The target is the protein GrpE from Candidatus Woesebacteria bacterium.

Target sequence: MQGVKNKVKNKEVEELKNQLARALADYANLEKRVAKEKEEALQDLTRKLIIKFLPIYDMLLSAQRHLDDTGMAITINSFEQILSDEGIEIIRPKPGDEFDETICEAVEVQETDDKDKVGKIIEVILPGFKFKNGSVIRHCKVKVFKSKD

Starting nanobody, numbered sequentially along the chain: QVQLVESGGGLVQPGGSLRLSCAASGSFSFVRLIGWYRQAPGKQRELVAHILGERKTYYADSVKGRFTISRDNAKNTVYLQMNSLKPEDTAVYYCNEHQPRTLEDLLNPGEGYSSWGQGTQVTVSS

Predicted structure:
Amino acid sequence: MQGVKNKVKNKEVEELKNQLARALADYANLEKRVAKEKEEALQDLTRKLIIKFLPIYDMLLSAQRHLDDTGMAITINSFEQILSDEGIEIIRPKPGDEFDETICEAVEVQETDDKDKVGKIIEVILPGFKFKNGSVIRHCKVKVFKSKD
Amino acid sequence: QVQLVESGGGLVQPGGSLRLSCAASGSFSFVRLIGWYRQAPGKQRELVAHILGERKTYYADSVKGRFTISRDNAKNTVYLQMNSLKPEDTAVYYCNEHQPRTLEDLLNPGEGYSSWGQGTQVTVSS
Repeated sequence: MQGVKNKVKNKEVEELKNQLARALADYANLEKRVAKEKEEALQDLTRKLIIKFLPIYDMLLSAQRHLDDTGMAITINSFEQILSDEGIEIIRPKPGDEFDETICEAVEVQETDDKDKVGKIIEVILPGFKFKNGSVIRHCKVKVFKSKD
Repeated sequence: QVQLVESGGGLVQPGGSLRLSCAASGSFSFVRLIGWYRQAPGKQRELVAHILGERKTYYADSVKGRFTISRDNAKNTVYLQMNSLKPEDTAVYYCNEHQPRTLEDLLNPGEGYSSWGQGTQVTVSS
């Protein structure tokens, strides 16, 4: 009877070890899920706040294109640095880049006979913004080449 | 982070001309300084010219009247037209994009706020 009791006791210990391992795994999974949800909530709040300030940023950029002012340039660069510190990247493709609808919106067009230019970006009208993880805050507004009928 | 590539350097005789080009991987910003620096052997790198926005330019005294900085937004390129070249203009020329945050930054680009090209050699000799 002693071998049976020891065998039962060892089985109970093994069951408790398995339960502990499962609880530790569940706790680790919960920690990962909570951290992800917190990050997503912070990102959503940041997105909403940034969107409210973007019209002011757009007006400053528009004014700077006419003024070439040093003080305004410093102000706009400081605004951009704050965005960078929060993990926000500027979407500003160069002329000749292929139009990418996932990060850009075509708001102006210019017709061309040159088939090689169709779908290429002419210029950026308003820069876009995204988080480093790729989530877009605002699509870049661009002018693109379009084919003639 | 913008990547910059210079081109247009070479060997010229005194009195000759060259046009340097700086191309960027993304659109040049209208709120950042885009400029040209040069470094001769055994000397410190010095500012040659810069442009803010479309029209606000600065030139070092040693190049005023001979060099012209300009930008072509359609080609996303900044140029340095160098005329009446002298042997003392011999140097490696670097394109730079600098993000000014203070007035001091306009004069002394900090390491963490600038992008630099790899440089293009300009040699002026007879």

All structures and binding effects described here were predicted by a model, and none was measured.

## Step 1: L52M, G53Y, L103H

With L52M and G53Y in CDR2 and L103H in CDR3, predicted affinity fell. In the starting design, Leu52 lay against the target's Thr70 and Ala73, Gly53 grazed its Asp68, and Leu103 covered its Ile74. The variant could not be placed reliably, so its contacts were unknown. A tyrosine may have been too large for the glycine's position, but any of the substitutions could have contributed. The starting design remained the baseline.

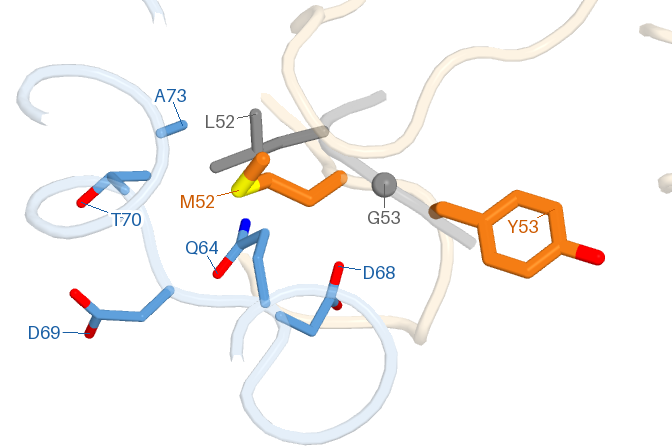
L52M and G53Y near target Asp68, Thr70 and Ala73, with old side chains in gray, new ones in orange and target residues in blue. Throughout, dashed lines are the polar contacts of just the one model drawn; the text follows the consensus of the predictions, so the two can differ.

## Step 2: S27A, R55Y

The pair S27A and R55Y was predicted to be harmful and was dropped. Ser27, in CDR1, had rested on target Arg92 and hydrogen-bonded to the backbone of target Pro93. Arg55 had formed a salt bridge with the target's Asp68 and hydrogen bonds to its backbone at Arg65 and His66. Alanine lacks the hydroxyl and tyrosine the charge, so either loss could have mattered, though there was no dependable pose to inspect.

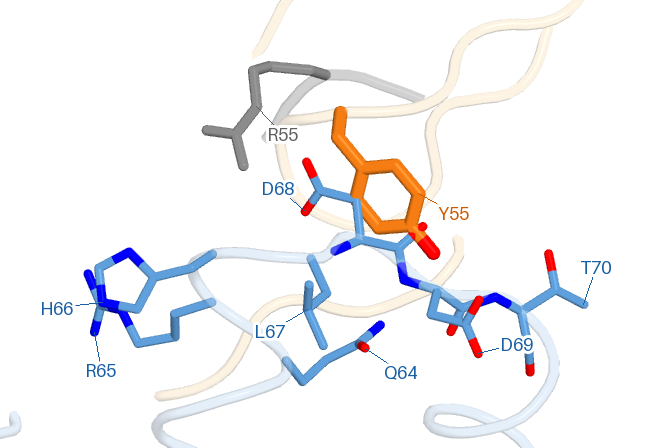
R55Y laid onto the earlier design's pose, beside target Arg65, His66 and Asp68.

## Step 3: F30Y, L103I

Computed binding was about the same after F30Y and L103I, and the baseline stayed as it was. Tyr30 leaned on target Arg65 as the phenylalanine had, and its backbone gained a hydrogen bond to target Gln64. Ile103 only brushed target Ile74, where the leucine had packed. These conservative changes may have offset each other, or each may have mattered little.

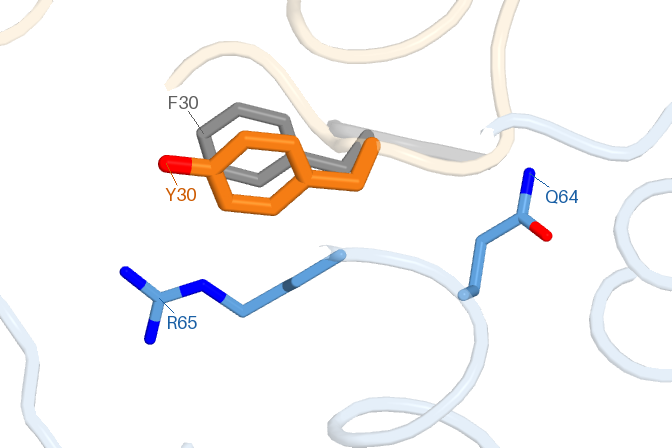
F30Y beside target Gln64 and Arg65.

## Step 4: L52W, R55L

The variant carrying L52W and R55L was predicted to bind more weakly and was set aside. Its position on the target was uncertain. Tryptophan may have crowded the spot where Leu52 met target Thr70 and Ala73, while leucine at 55 could supply neither the charge that paired with target Asp68 nor the arginine's side-chain hydrogen bonds.

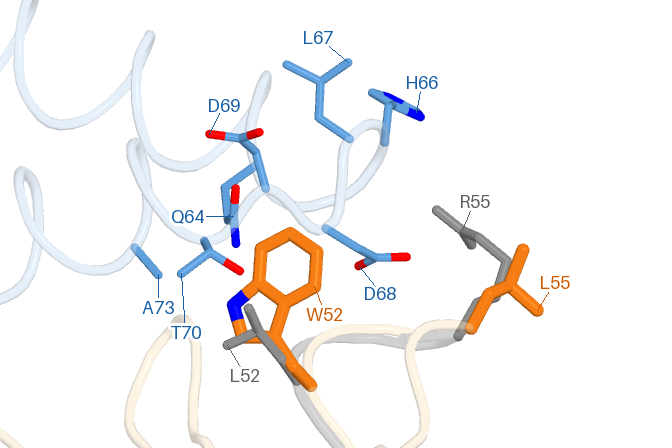
L52W and R55L superimposed on the earlier pose, near target Asp68, Thr70 and Ala73.

## Step 5: V31W, G110D

After V31W and G110D, predicted affinity rose, and both entered the baseline. Val31 had touched Ala73, Ile76 and Asn77 on a target helix. Trp31 still packed against Ala73 and Ile76 and kept the backbone hydrogen bond to Asn77, but it also reached the target's Leu61, Glu80 and Arg92 and hydrogen-bonded to Glu80. An indole offers a broad nonpolar face and an NH donor, which suits a hydrophobic patch with an acid at its edge.

Nearby, the backbone of binder Phe30 gained a hydrogen bond to target Gln64, although some contacts were lost, including that of binder Asn76 with target Pro95. Position 110 had no lasting contact before or after. The tryptophan was therefore the likelier source of the gain, but this step did not isolate it.

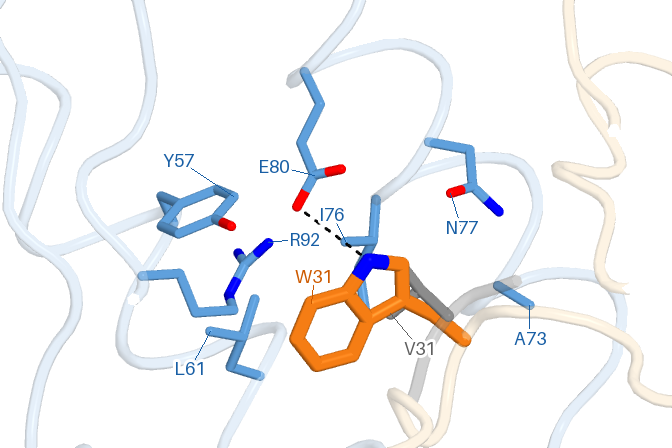
V31W among target Leu61, Ala73, Ile76, Asn77, Glu80 and Arg92.

## Step 6: S29T, F30N

Together, S29T and F30N were predicted to be helpful, and they were carried forward. Thr29 packed against target Arg92, which the serine had only skimmed, perhaps thanks to its extra methyl group. Asn30 gave up the ring's contact with target Arg65 but kept the main-chain hydrogen bond to target Gln64, suggesting that an aromatic residue was dispensable here. The binder's framework residue Asn76 also returned to target Pro95.

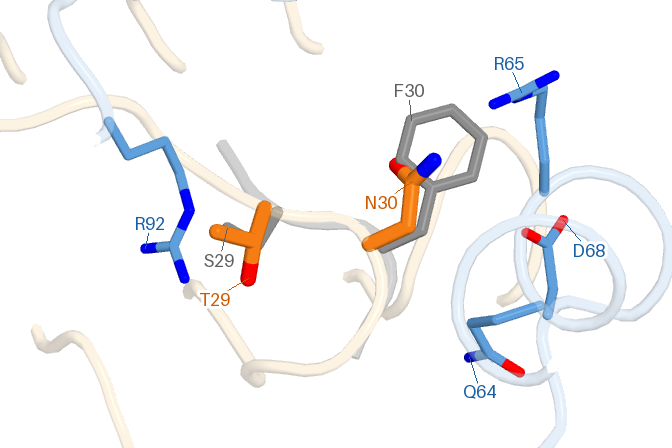
F30N and S29T with target Gln64, Arg65, Asp68 and Arg92.

## Step 7: R55I, L103I, L106I

With R55I, L103I and L106I, computed binding went down sharply, so none was kept. Arg55 had engaged the target's Asp68 and His66 backbone, while Leu103 and Leu106 lay on target Ile74 and Thr70, respectively. No trustworthy pose emerged. Because L103I had been tolerated alongside F30Y, suspicion fell more on the lost arginine or the altered branching at 106.

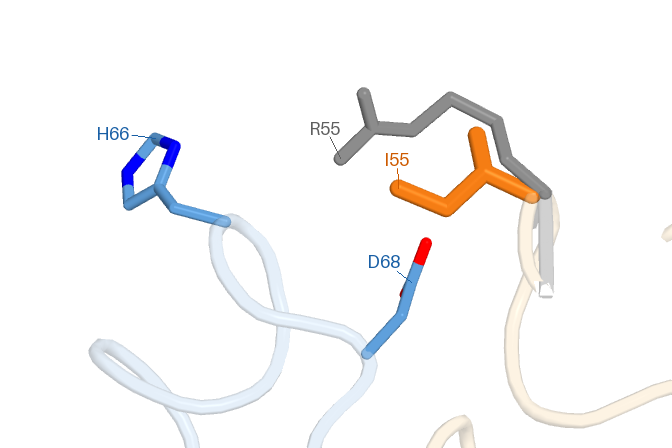
R55I laid onto the earlier pose, next to target His66 and Asp68.

## Step 8: L33P, E104R, Y113N

The design with L33P, E104R and Y113N was predicted to bind more tightly and became the baseline. Tyr113 had hardly met target Gln81, whereas the shorter Asn113 hydrogen-bonded to it, a natural pairing for two amides. Neither position 33 nor 104 held a steady contact before or after.

Elsewhere, binder Ser27 gained hydrogen bonds to target Arg92 and Pro93, while binder Pro100 loosened from target Ile74 and Asn77. Proline at 33 may have stiffened CDR1 in a useful shape, but the contacts could not establish that or divide the credit.

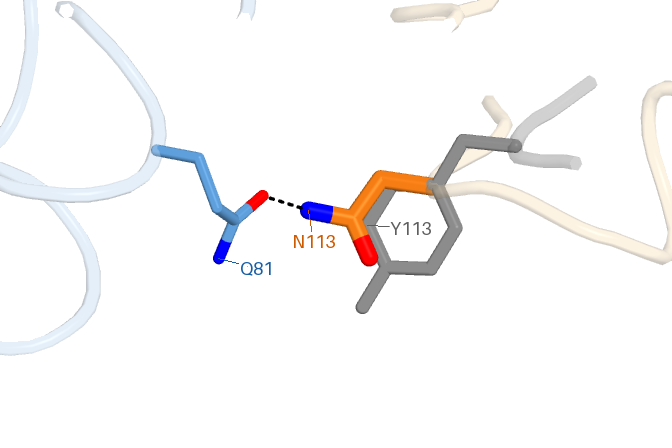
Y113N beside target Gln81.

## Step 9: S27D, G53D

Introducing S27D and G53D made predicted affinity fall steeply, and the baseline was retained. Ser27 had been hydrogen-bonded to the target loop at Arg92 and Pro93, and Gly53 sat at the edge of target Asp68. The variant had no reliable placement, but chemistry suggested trouble at both sites. A charged aspartate cannot donate a hydrogen bond as serine does, and at 53 it would bring one acid close to another.

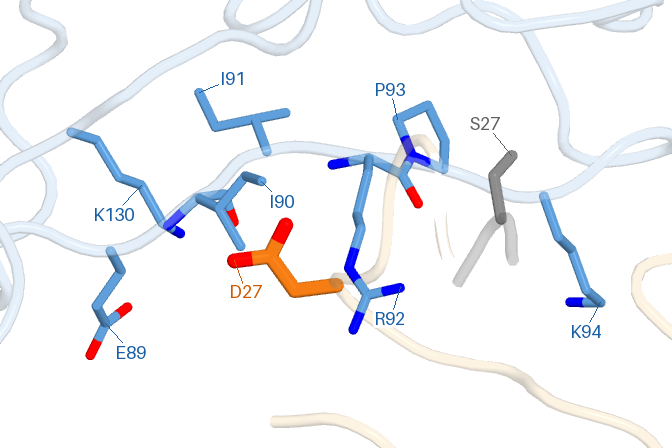
S27D superimposed on the earlier pose, near target Arg92, Pro93 and Lys94.

## Step 10: S27Y, F28Q

The substitutions S27Y and F28Q were expected to hurt considerably and were not adopted. Phe28 had made only glancing contact with target Arg92, while Ser27 lay close enough to pair backbone to backbone with it. Without a credible pose, the cause remained open: tyrosine may have prevented that approach, or the phenylalanine may have supported the shape of CDR1.

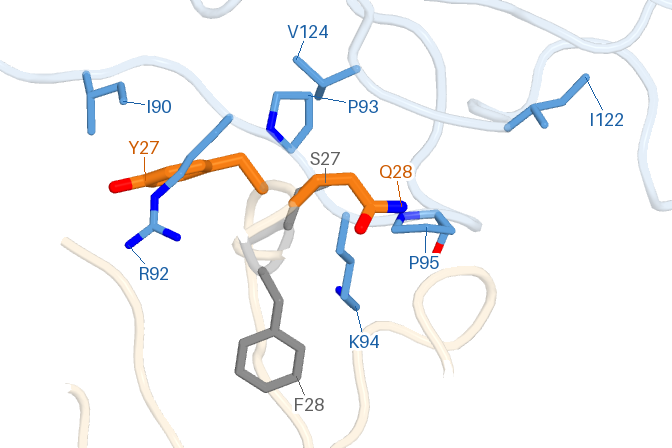
S27Y and F28Q laid onto the earlier pose, by target Arg92, Pro93, Lys94 and Pro95.

## Step 11: W31T, L103E

Computed binding went down with W31T and L103E, leaving the baseline unchanged. Thr31 still touched target Ala73 and Ile76 and hydrogen-bonded to target Asn77, but it lost the tryptophan's reach to the target's Leu61, Glu80 and Pro127. Glu103 scarcely met target Ile74, a nonpolar partner poorly suited to a carboxylate. Binder Ser27 also lost part of its hydrogen bonding. New bonds from binder Pro100 and Arg101 apparently did not make up the difference.

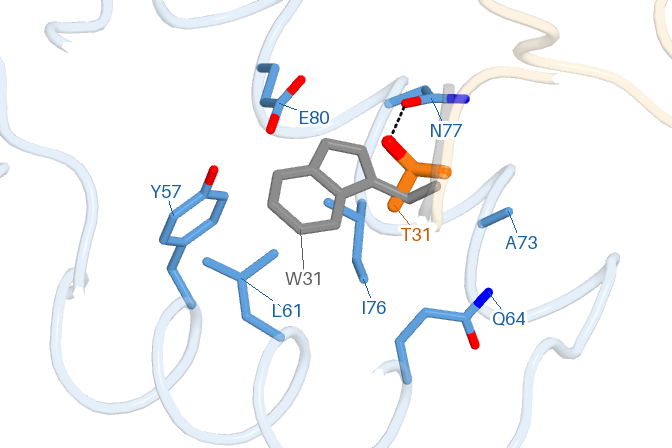
W31T among target Leu61, Ala73, Ile76, Asn77 and Glu80.

## Step 12: S27A, L52A, R101L

Combining S27A, L52A and R101L was predicted to be very harmful, and the variant was discarded. It could not be positioned with confidence. The substitutions removed the hydroxyl that had bonded to target Pro93, shortened the side chain covering target Thr70 and Ala73, and replaced the arginine lying on target Gln81. Weakening all three CDRs together may explain the size of the drop.

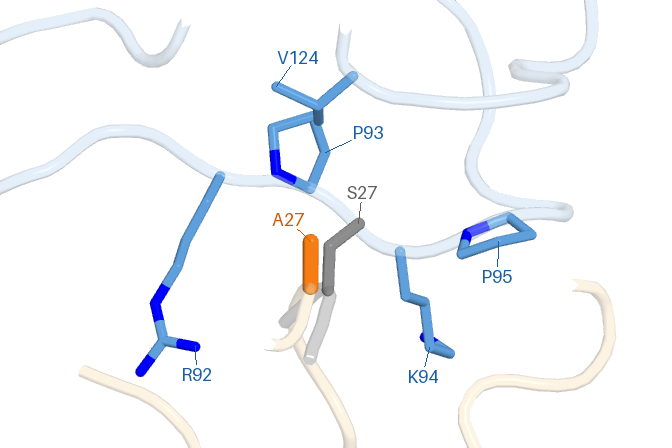
S27A overlaid on the earlier pose, with target Arg92, Pro93 and Lys94.

## Step 13: W31I, P100L

With W31I and P100L, the nanobody was predicted to bind more weakly, so the baseline stood. Ile31 packed against target Ala73, Ile76 and Asn77, much like the original valine, and missed the target's Leu61, Glu80 and Pro127. Leu100 gained a backbone hydrogen bond to target Asn77, but binder Ser27 lost its bonds to target Arg92 and Pro93. Taken with the valine and threonine results, this suggested that position 31 benefited from the indole's size and donor, beyond hydrophobicity alone.

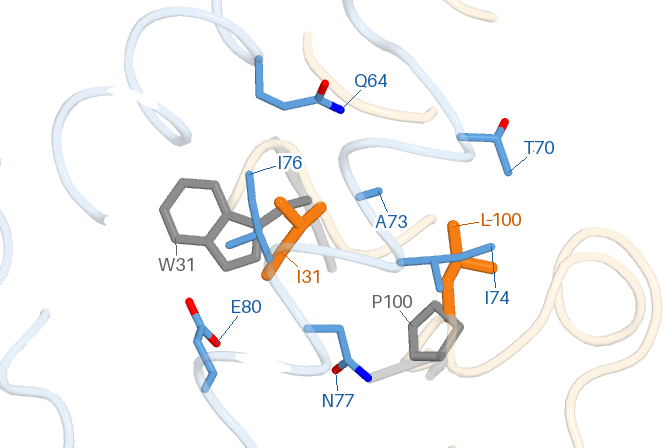
W31I and P100L with target Ala73, Ile74, Ile76, Asn77 and Glu80.

## Step 14: T29V, R55Y, K56R

Predicted affinity fell far below the baseline with T29V, R55Y and K56R, and they were left behind. Thr29 had rested on target Arg92, while the backbone of Arg55 and the side chain of Lys56 met target Asp68. The new contacts could not be read reliably. Arg55 had by now lost its salt bridge in the baseline, so any cost of replacing it may have reflected loop shape or longer-range attraction.

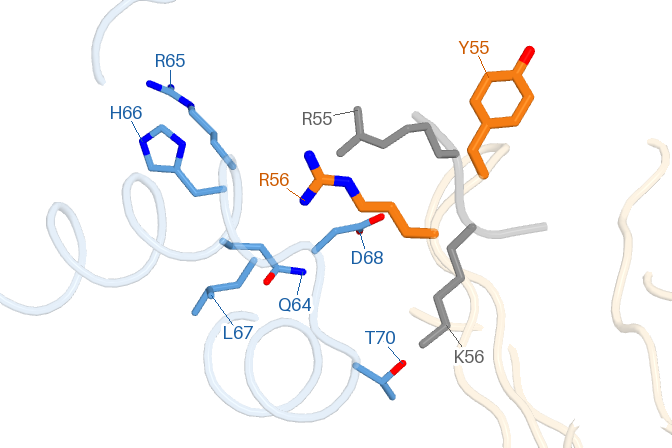
K56R and R55Y near target Arg65, His66, Asp68 and Thr70.

## Step 15: L52I, G53R

The CDR2 pair L52I and G53R was expected to hurt badly and was not retained. No convincing pose was found. Isoleucine branches closer to the backbone than leucine and may have fitted less well against target Thr70 and Ala73. Arginine could in principle pair with target Asp68, but it put a long side chain where glycine had needed almost no room.

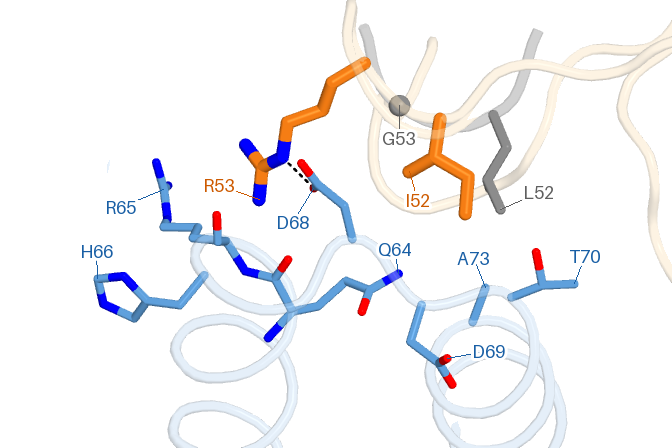
L52I and G53R beside target Asp68, Thr70 and Ala73.

## Step 16: G26A, G53R

After G26A and G53R, computed binding went down by a wide margin, and the baseline held. Locally the contacts looked attractive. Both glycines had only grazed the target, whereas Ala26 packed against target Arg92, and Arg53 formed a salt bridge with target Asp68 and a hydrogen bond to the backbone of target Arg65.

Their neighbours fared worse: binder Thr29 left target Arg92, binder Leu52 left target Thr70, and the backbone of binder Glu54 lost its bond to target Asp68. The new side chains seem to have gained their contacts by disturbing a better overall fit.

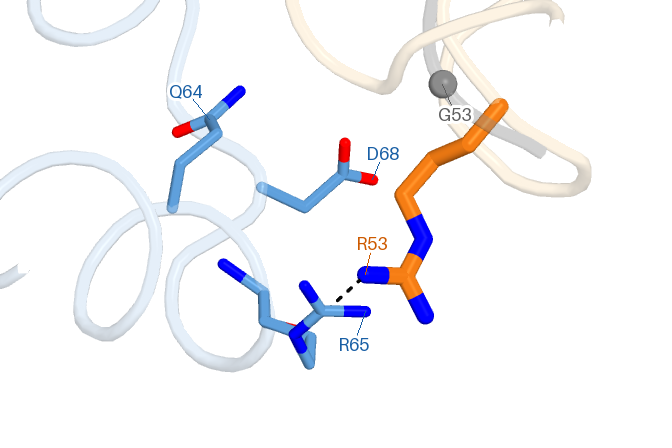
G53R with target Gln64, Arg65 and Asp68.

## The resulting design

The best design was the baseline reached in step 8, with predicted binding far better than at the start. It carried S29T, F30N, V31W, L33P, E104R, G110D and Y113N, and its interface was modelled with confidence.

Final sequence: QVQLVESGGGLVQPGGSLRLSCAASGSFTNWRPIGWYRQAPGKQRELVAHILGERKTYYADSVKGRFTISRDNAKNTVYLQMNSLKPEDTAVYYCNEHQPRTLRDLLNPDEGNSSWGQGTQVTVSS

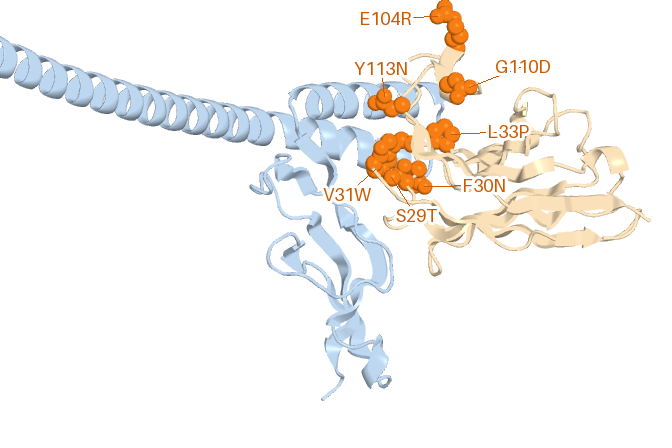
The whole final complex, with the target pale blue, the binder pale orange and side chains that differ from the start as orange spheres.

## What this target wants from a binder

The predictions favored tryptophan at binder position 31, spanning the target's Leu61, Ala73, Ile76 and Pro127 and hydrogen-bonding to its Glu80, which binder Arg32 and Gln99 also engaged. Along the target's Arg92 loop they favored small hydroxyl-bearing residues, Ser27 and Thr29, with binder Glu97 supplying a salt bridge to that arginine. Position 30 bonded through its backbone and needed no ring.

In CDR2, the preferred arrangement was Leu52 against target Thr70 and Ala73, glycine at 53, and basic Arg55 and Lys56 near target Asp68, which the loop's backbone held. In CDR3 it was nonpolar Leu103 and Leu106 on target Ile74 and Thr70, with Arg101 and polar Asn113 at target Gln81.

The predictions argued against shrinking Trp31, and every variant that replaced the binder's Ser27, Leu52, Gly53 or Arg55 fared worse, although substitutions always came in groups and individual blame remained an inference. They also favored preserving the close fit of the loops over adding a salt bridge at the expense of neighbouring contacts.